# Designing a minibinder against FMN reductase (NADPH)

Target, FMN reductase (NADPH): MNEVIRFMKSHRSIRKFTDKPIEDHLLKEIIESAQWASSSTFVQAYSIIGIKNPQTKKRLAYLCGEQPYIASCPVFLVFCADLHRLKMACEIHGTEMVGEYTESFIMATVDTALASQNAMLAAESLGLGGVYIGGIRNNPQEVSELLKLPEHVYPVFGICLGYPAEDPERKPRLPVEVVYKEEIYDDRADLEKIREYDKVISEYYLVRTKGKRNDTWTRQMAEKMQKETRPHMKEFLTKRGFLMK

Starting binder: RDPDEFSEDELEDLKELLRYLRGDDDDNDPPYPPADPKDQVTLSLKRKLNELFGDGIGDDDDLKELIGKLKVSDLSPEEQQIFRDYRRKYIQ

In silico complex, binder last:
Amino acid sequence: MNEVIRFMKSHRSIRKFTDKPIEDHLLKEIIESAQWASSSTFVQAYSIIGIKNPQTKKRLAYLCGEQPYIASCPVFLVFCADLHRLKMACEIHGTEMVGEYTESFIMATVDTALASQNAMLAAESLGLGGVYIGGIRNNPQEVSELLKLPEHVYPVFGICLGYPAEDPERKPRLPVEVVYKEEIYDDRADLEKIREYDKVISEYYLVRTKGKRNDTWTRQMAEKMQKETRPHMKEFLTKRGFLMK
Amino acid sequence: RDPDEFSEDELEDLKELLRYLRGDDDDNDPPYPPADPKDQVTLSLKRKLNELFGDGIGDDDDLKELIGKLKVSDLSPEEQQIFRDYRRKYIQ
Repeated sequence: MNEVIRFMKSHRSIRKFTDKPIEDHLLKEIIESAQWASSSTFVQAYSIIGIKNPQTKKRLAYLCGEQPYIASCPVFLVFCADLHRLKMACEIHGTEMVGEYTESFIMATVDTALASQNAMLAAESLGLGGVYIGGIRNNPQEVSELLKLPEHVYPVFGICLGYPAEDPERKPRLPVEVVYKEEIYDDRADLEKIREYDKVISEYYLVRTKGKRNDTWTRQMAEKMQKETRPHMKEFLTKRGFLMK
Repeated sequence: RDPDEFSEDELEDLKELLRYLRGDDDDNDPPYPPADPKDQVTLSLKRKLNELFGDGIGDDDDLKELIGKLKVSDLSPEEQQIFRDYRRKYIQ
């Protein structure tokens, strides 16, 4: 097995960090590694805001759903989808950006996600750990004001980074046969394989909780998906110059 | 046992409830918490549990040191109901 592949399969989100700061040259390497991700037609539609200030991190922890490791991590990275830079490129050439299409939102969001995953992998290869923070979209207007984000920029998620102070277990993934389809979308065997996966996930919870918790992936997903999910996001994005068409 | 005091077993279950409220149950999940983040009852409970448990999850020795630091009466009736509902649904 290739060393890189083994490393990639060892990922675990880290939510407890030591007090050791991240050296600036390591942070630079992480950000540069993020830039080597692919982007849609090379537009590179993202910006990354690094936050070390304790008061700012405390405010973000509150805004992002009371996640205390946002405040305690040495560096919090905010990954933003950014069409503002592309608007500047248009203005240099005397043209107007047509950026309000759903396609532009998809493009910038996907670019940001690809860059962020390269950053995460780079950080982990340096002995760091981290966790994604989708809770930044709980109060995205307030986050945008705090970070002074211009129109055509929105916070997609954050990443807490630091040196790990914990060693959590890996959580089992779906069977590869469920996620990988040959030639066409064929789900005829999926339900059976997902039921087998529920048993694997139930065992994971029973082991972790010393026999107390019985839960399955399908129950968790059904409960999650039957609820309203951040209903403010469409209006917020529209006000930021996204999703108008 | 003091009825206003959480047992060590109940503290373990509150710890698991905090993981659930934080979205810590899935290391590959986008960090969207299971509860609506603008739900004031859930945020209040989460805040109290964050103060009790901090950033990380301690071992069994940490639980013994936490006995009495959060009282049952420190939780509103609605917060207590969230805890009972979680235990009924997920704890065997």

Every structure and outcome here is a computed prediction, with no experimental measurement behind it.

## Round 1: Y20I + D55E + G56I

What consequence does Y20I + D55E + G56I have for binding?

Prediction: Essentially none, so the starting binder remains the baseline.

The binder's loop residue Asp55 rests on target Pro68 and hydrogen-bonds to Ser72, while the longer Glu55 holds neither. In helix 1, Ile20 settles against target Arg213, which Tyr20 only grazes. Position 56 stays peripheral. Gains and losses may cancel.

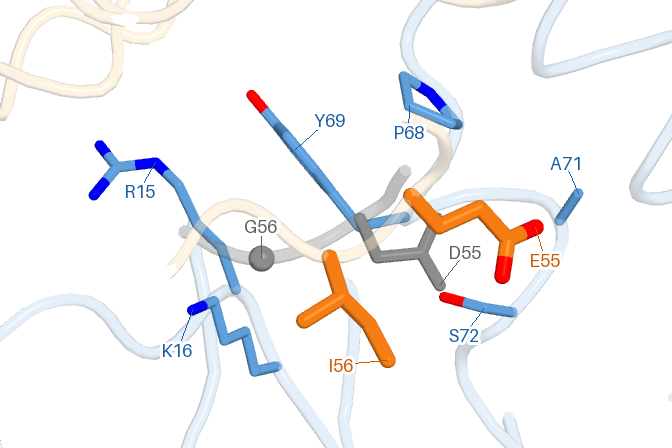
D55E and G56I near target Lys16, Pro68 and Ser72, with old side chains in gray, new ones in orange and target residues in blue. Dashes in these pictures mark polar contacts in a single prediction; the description keeps to bonds found in a majority of the models.

## Round 2: N28G + D61I

Does N28G + D61I make this a better or a worse binder?

Prediction: A better binder, which becomes the baseline.

The binder's Asn28 only brushes target Arg173, whereas Gly28 makes a backbone hydrogen bond to target Ser13. Neighboring Asp27 gains a bond to that serine's backbone. Glycine's flexibility may let the loop fit more closely. Position 61 has no lasting contact either way, but its contribution cannot be separated.

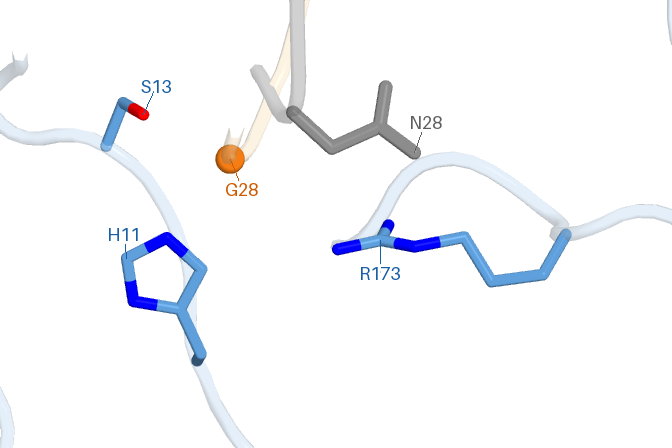
N28G beside target His11, Ser13 and Arg173.

## Round 3: L43R

Does the L43R variant bind more tightly or more loosely than the baseline?

Prediction: Far more loosely, and the baseline stays.

Leu43, in the binder's helix 2, lies against target Gly65 and Glu66. Arg43 only skims Tyr62 and Glu66, forming no salt bridge despite the nearby acid. This spot appears to suit compact nonpolar packing better than a long, charged side chain.

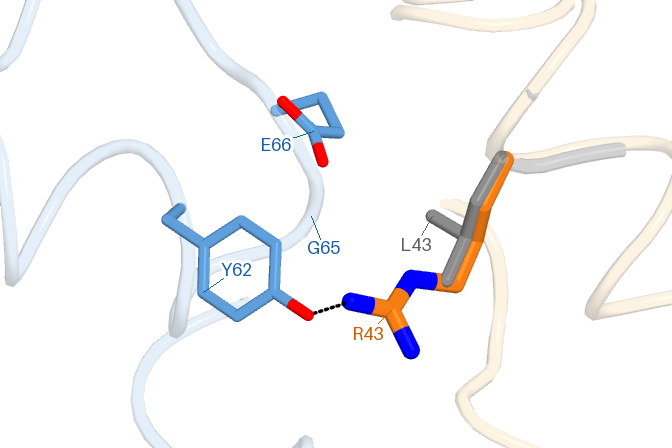
L43R with target Tyr62, Gly65 and Glu66.

## Round 4: R22M + D29Y + G56A

How does R22M + D29Y + G56A affect binding?

Prediction: Binding becomes weaker, so these mutations are dropped.

The binder's Met22 keeps Arg22's backbone bond to target Gln67 and spreads across Gln67, Pro68 and Tyr69. Tyr29 makes only glancing contact, and Ala56 nothing steady. However, the pose shifts: binder Asp24 loses its packing on target Arg15 and its bond to Tyr69, and Asp25 its bond to Lys171. Loosening this acidic loop may outweigh the extra packing.

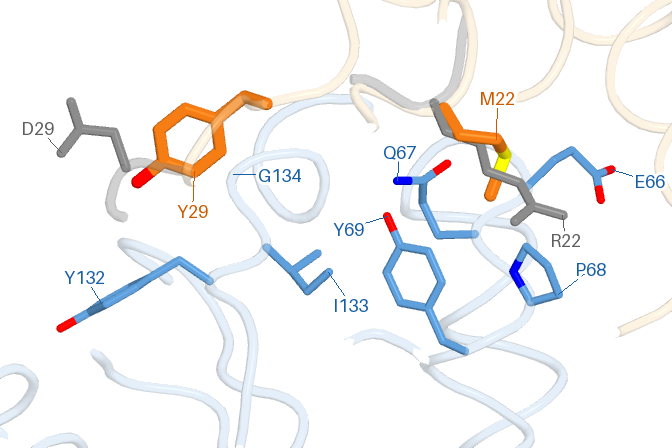
R22M and D29Y near target Gln67, Pro68, Tyr69 and Tyr132.

## Round 5: E16K + D25N

Is the binder better or worse with E16K + D25N?

Prediction: Much worse, with no reliable bound pose. The baseline stands.

In the baseline, the binder's Glu16 in helix 1 and Asp25 in the following loop form salt bridges with target Arg208 and Arg213. Lysine reverses one charge and asparagine removes the other, probably leaving those arginines without a good partner.

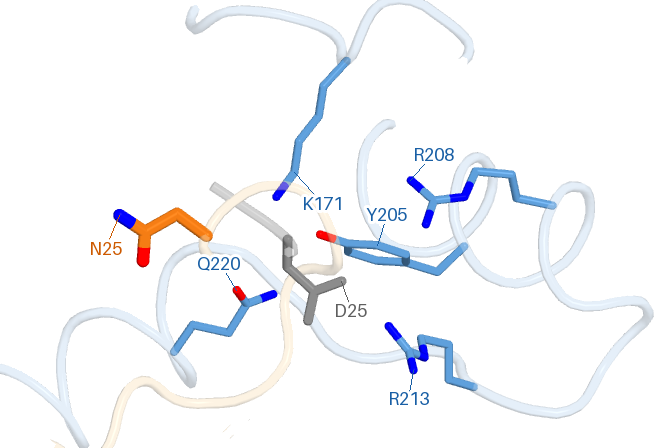
D25N among target Lys171, Tyr205, Arg208 and Arg213.

## Round 6: R22V + G28E + Y90N

Does R22V + G28E + Y90N tighten or loosen binding?

Prediction: It loosens it greatly, and the variant is set aside.

No dependable pose emerges. In the baseline, binder Arg22 leans on target Pro68, Gly28 bonds to Ser13, and Tyr90 in helix 3 lies against Asp215 and Arg219. Valine and asparagine offer less reach for packing, and glutamate may crowd the loop. Any of them could be responsible.

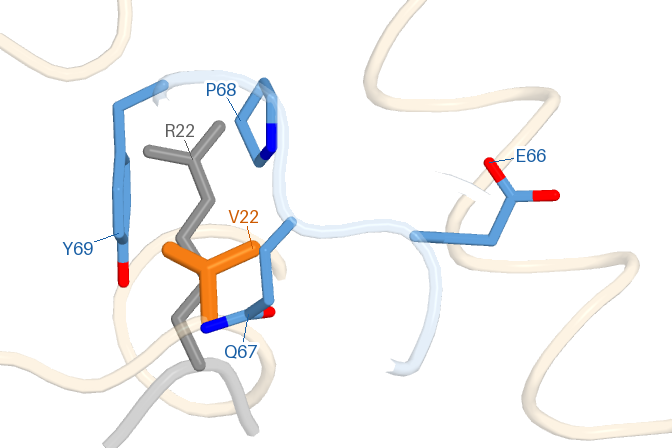
R22V next to target Gln67, Pro68 and Tyr69.

## Round 7: D13E + D25E + K46R

What does D13E + D25E + K46R do to binding?

Prediction: Binding becomes far weaker, with no trustworthy pose, so the baseline holds.

Every charge is preserved, but every side chain grows. The original binder Asp13 pairs with target Lys212, Asp25 fits against Tyr205 while bridging Arg208 and Arg213, and Lys46 hydrogen-bonds to Gly65 and Gln67. At least one of these sites probably depends on geometry as well as charge.

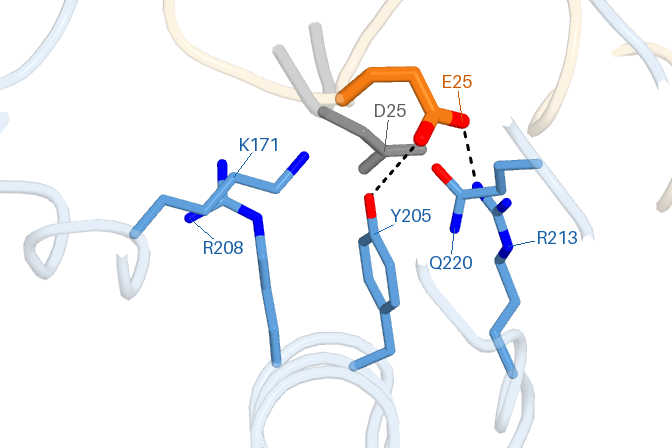
D25E with target Tyr205, Arg208 and Arg213.

## Round 8: P33N

Does P33N give a better or a worse binder?

Prediction: A better one, carried forward as the baseline.

The binder's loop residue Pro33 has only fleeting contact with target Asn138 and Arg230, while Asn33 nestles against Pro231. Binder Asp29 also gains packing on target Gly134 and a salt bridge to Arg230, though some other loop contacts lapse. Removing proline's backbone constraint may help the loop follow the surface.

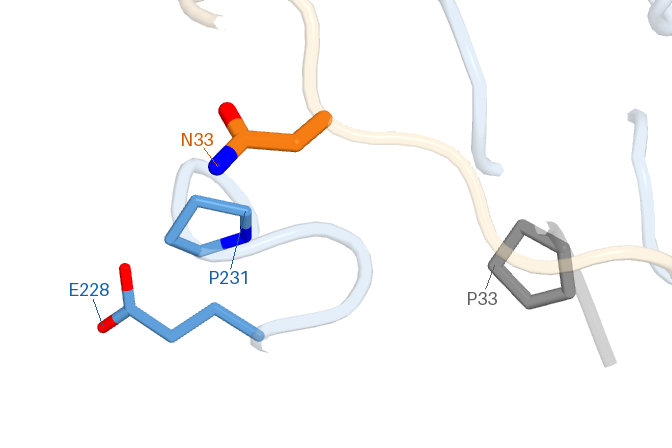
P33N near target Glu228 and Pro231, with the old binder overlaid on the new pose.

## Round 9: D13Q + P30Q + Y32T

Does the D13Q + P30Q + Y32T variant hold the target more tightly or more loosely?

Prediction: Far more loosely, leaving the baseline in place.

The binder's neutral Gln13 loses Asp13's salt bridge to target Lys212. Gln30 and Thr32 give up backbone bonds to target Arg230, although Thr32 bonds to Asn138. Binder Tyr90 and Gln92 also lose backbone pairing with target Asn214 and Lys212. The losses are too widespread to assign to one mutation.

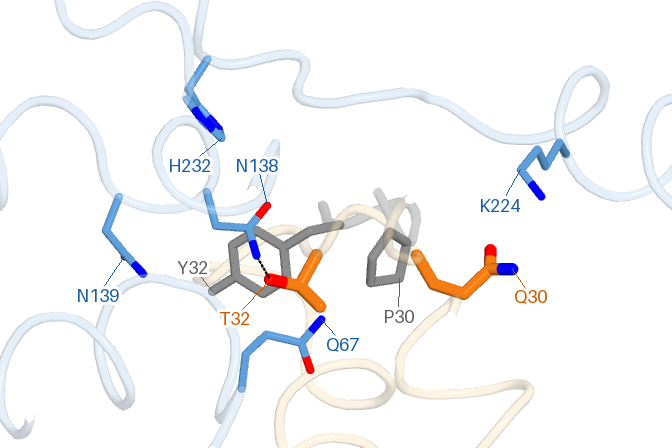
Y32T and P30Q around target Asn138, Lys224 and His232.

## Round 10: R22K + D60S

What effect does R22K + D60S have on binding?

Prediction: Binding becomes much weaker, and neither mutation is kept.

The binder's Lys22 still touches target Pro68 but lacks Arg22's backbone bond and packing with Gln67. Nearby, binder Asp24 loses its bond to target Tyr69, and Asp27 its bond to Ser13. Arginine may help position the loop, though Ser60 also removes a negative charge near target Lys16.

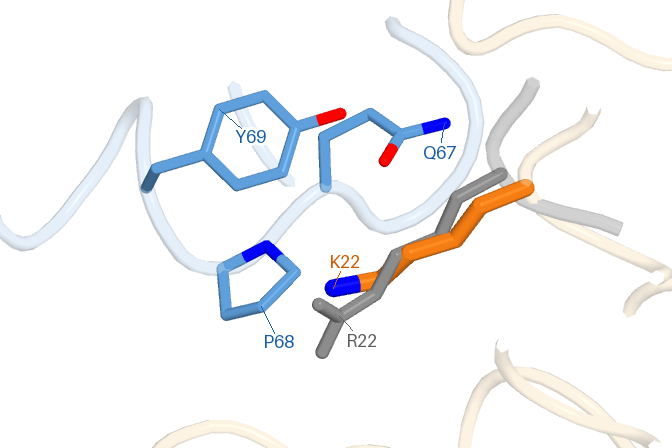
R22K beside target Gln67, Pro68 and Tyr69.

## Round 11: N33L + P34L

Would N33L + P34L make the binder better or worse?

Prediction: Worse, so the baseline is unchanged.

The binder's Asn33 and Pro34 sit against target Pro231 and His232, respectively, but neither leucine finds a stable contact. Binder Pro30 and Tyr32 also let go of target Arg230. Loop shape seems to matter more here than added hydrophobic surface.

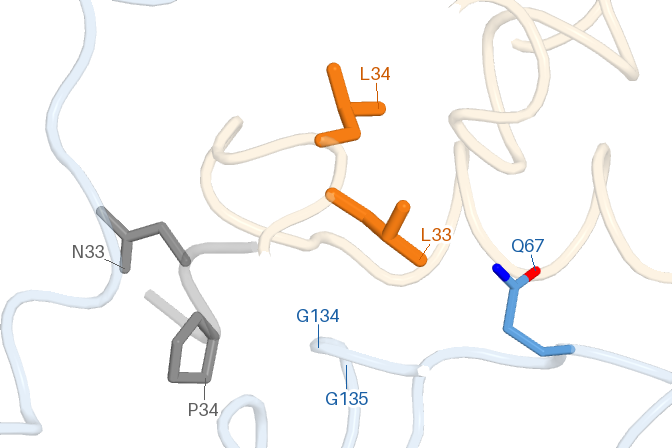
N33L and P34L with target Gln67, Gly134 and Gly135, the old binder superimposed on the new pose.

## Round 12: E16K + D25L + D29K

Is binding tighter or looser with E16K + D25L + D29K?

Prediction: Far looser, without a credible pose. The baseline remains.

All the replaced binder residues are acids facing target arginines: Glu16 pairs with Arg208, Asp25 with Arg208 and Arg213, and Asp29 with Arg137 and Arg230. Lysines would be expected to repel these partners, and leucine cannot form a salt bridge.

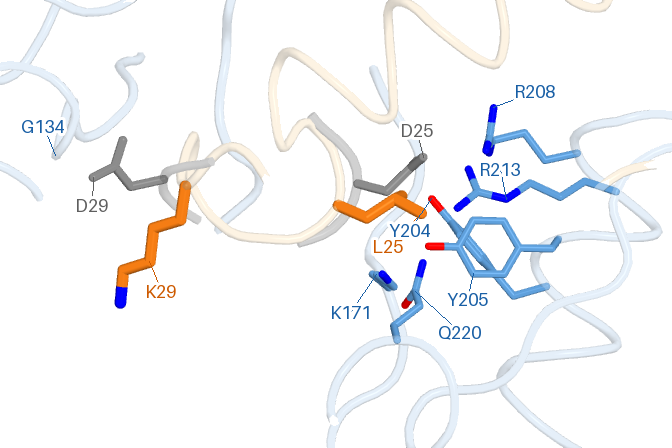
D25L and D29K near target Gly134, Arg208 and Arg213, with the variant placed on the earlier design's pose.

## Round 13: K89V

What consequence does K89V have for binding?

Prediction: Binding is about the same, and the baseline keeps Lys89.

In the binder's helix 3, Val89 gives up lysine's packing and salt bridge with target Glu223 but retains the backbone bond to Arg219. That bridge appears dispensable, perhaps because water competes well for the charges.

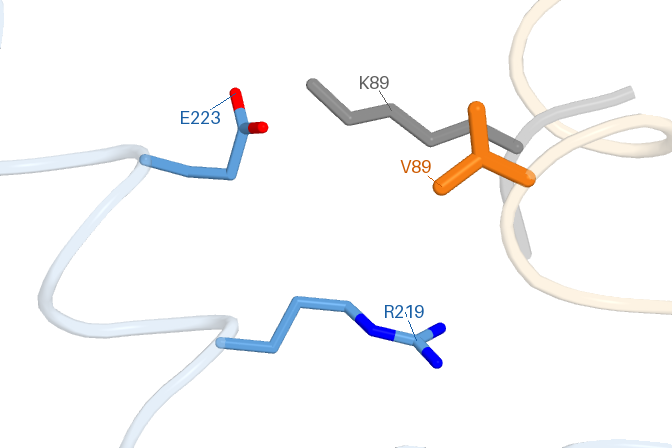
K89V facing target Arg219 and Glu223.

## Round 14: Y32L

Does Y32L leave us with a better or a worse binder?

Prediction: Neither; it stays comparable, and Tyr32 is retained.

The binder's Tyr32 rests on target Asn138 and pairs backbones with Arg230. Leu32 instead makes a backbone bond to Asn138. Binder Asp29 and Pro30 also release target Arg230, while Asp25 gains packing on Tyr204 and Arg208. The loop seems to have an alternative fit of similar quality.

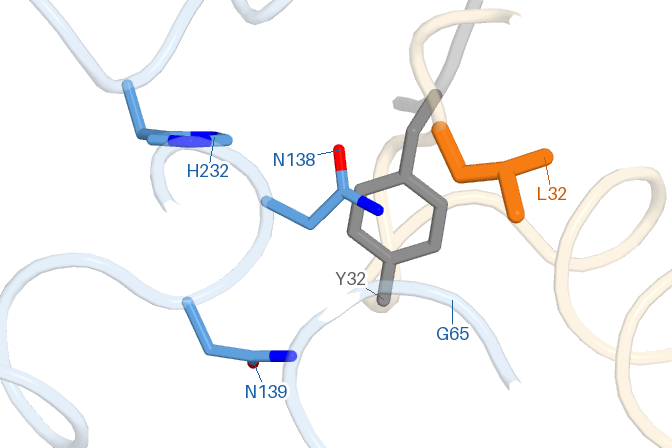
Y32L near target Gly65, Asn138 and His232.

## Round 15: Y20W + K46N + D60E

Does the Y20W + K46N + D60E variant bind more tightly or more loosely?

Prediction: Much more loosely, so it is not adopted.

The binder's Lys46, in helix 2, hydrogen-bonds to target Gln67 and the Gly65 backbone while lying along Glu66. The shorter Asn46 bonds only to the Glu66 backbone. Trp20 finds no steady partner, and Glu60 gains a salt bridge to target Lys16. Lost reach at position 46 is a plausible cause, though not an isolated one.

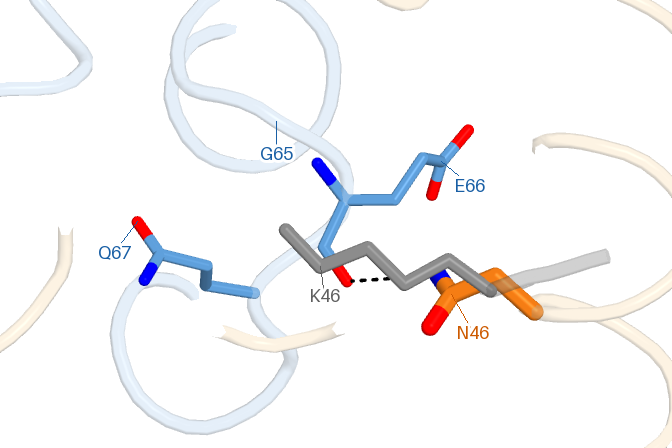
K46N with target Gly65, Glu66 and Gln67.

## Round 16: E16K + D24F

How does binding respond to E16K + D24F?

Prediction: It becomes far weaker, and the baseline stays.

The binder's Lys16 loses Glu16's hold on target Arg208 and Thr209. Phe24 lies against target Arg15 and Tyr69 but cannot reproduce Asp24's salt bridge and hydrogen bond to them. Binder Asp9 and Asp13 also separate from target Lys212, suggesting that helix 1 is displaced.

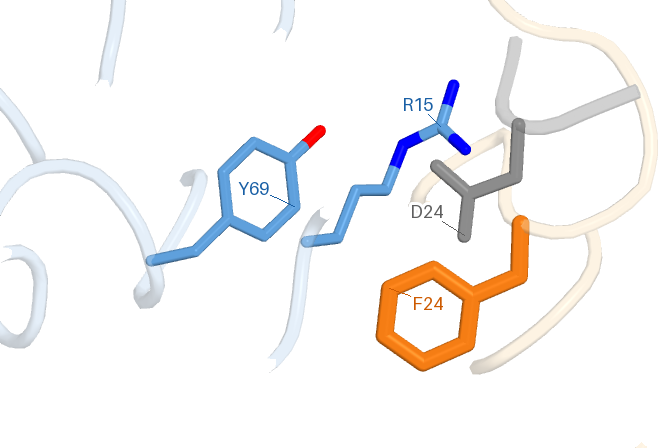
D24F beside target Arg15 and Tyr69.

## Round 17: K46M

Is the K46M variant a better or a worse binder?

Prediction: A worse binder, so Lys46 stays.

The binder's Met46 preserves the packing along target Glu66 but has no amino group to bond with Gly65 and Gln67. Since methionine is close to lysine in size, this single mutation suggests that the charged, hydrogen-bonding tip matters.

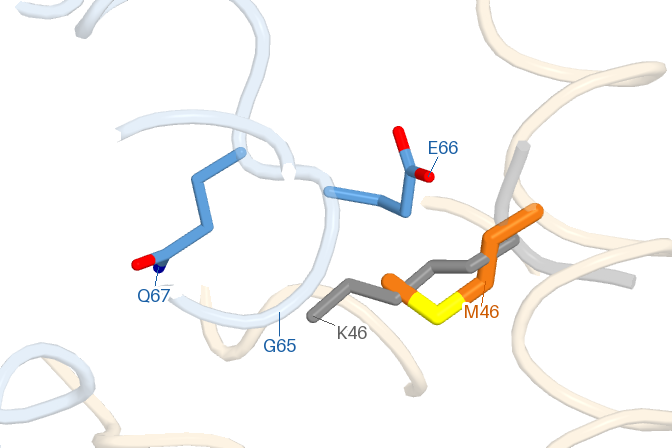
K46M against target Gly65, Glu66 and Gln67.

## Round 18: K38E + G58S + Y86F

Does K38E + G58S + Y86F make binding tighter or looser?

Prediction: Tighter, and this variant becomes the baseline.

The binder's Glu38 in helix 2 and Phe86 in helix 3 have no lasting target contact, and loop residue Ser58 only brushes target Lys16. Elsewhere, binder Glu16 and Tyr20 close in on target Arg213, with Glu16 forming a salt bridge, while Asp29 and Pro30 release Arg230. The benefit may be indirect, and the contacts do not reveal which mutation supplies it.

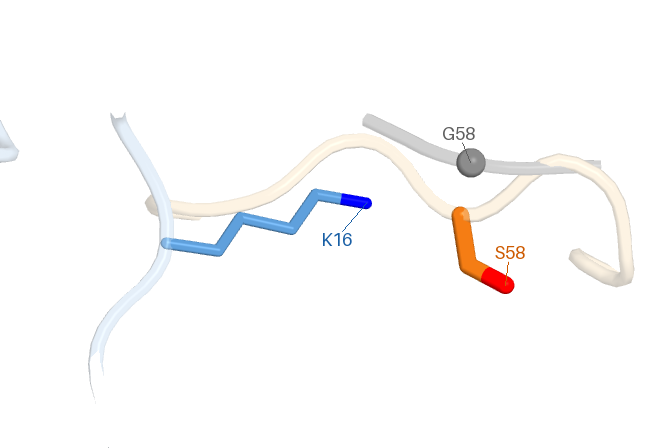
G58S near target Lys16, with the old binder overlaid on the new pose.

## The resulting design

The best design carries N28G + P33N + K38E + G58S + D61I + Y86F. It is predicted to bind far better than the starting binder, with a confidently modelled interface.

Final binder: RDPDEFSEDELEDLKELLRYLRGDDDDGDPPYNPADPEDQVTLSLKRKLNELFGDGISDDIDLKELIGKLKVSDLSPEEQQIFRDFRRKYIQ

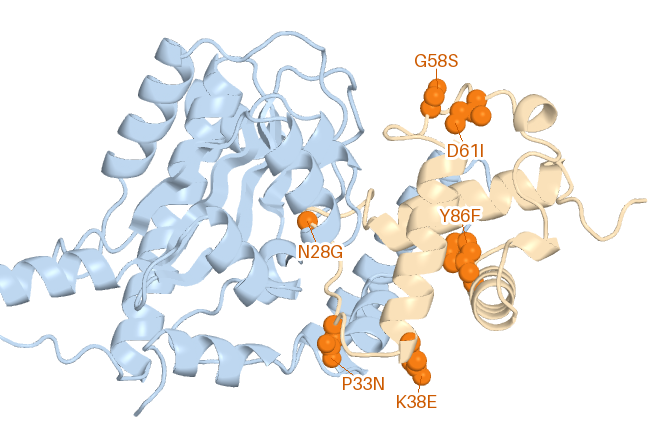
The whole final complex, with the target in pale blue, the binder in pale orange and side chains that differ from the start as orange spheres.

## What this target wants

The predictions favor an acidic helix 1 and adjoining loop facing the target's basic residues. Binder Asp9 and Asp13 meet target Lys212, Glu16 and Asp25 meet Arg208 and Arg213, and Asp24, Asp26 and Asp27 meet Arg15, Lys171 and Arg173. Every variant altering position 13, 16, 24 or 25 fares much worse in the models, although each carries other mutations too.

Around target Gly65 to Pro68, the predictions favor nonpolar leucine at binder position 43, lysine's hydrogen-bonding tip at 46 and, less certainly, arginine at 22. In the loop they favor flexible Gly28 and polar Asn33. Binder Tyr90 to Gln92 add packing and backbone pairing along target Lys212 to Arg219, while position 32 tolerates leucine and 89 tolerates valine.

The modelled results argue against neutralizing or reversing the acidic anchors, placing arginine at 43, or trading polar contacts for hydrophobic bulk. Even substitutions that preserve charge deserve caution, because this surface appears to need the right reach and shape as well.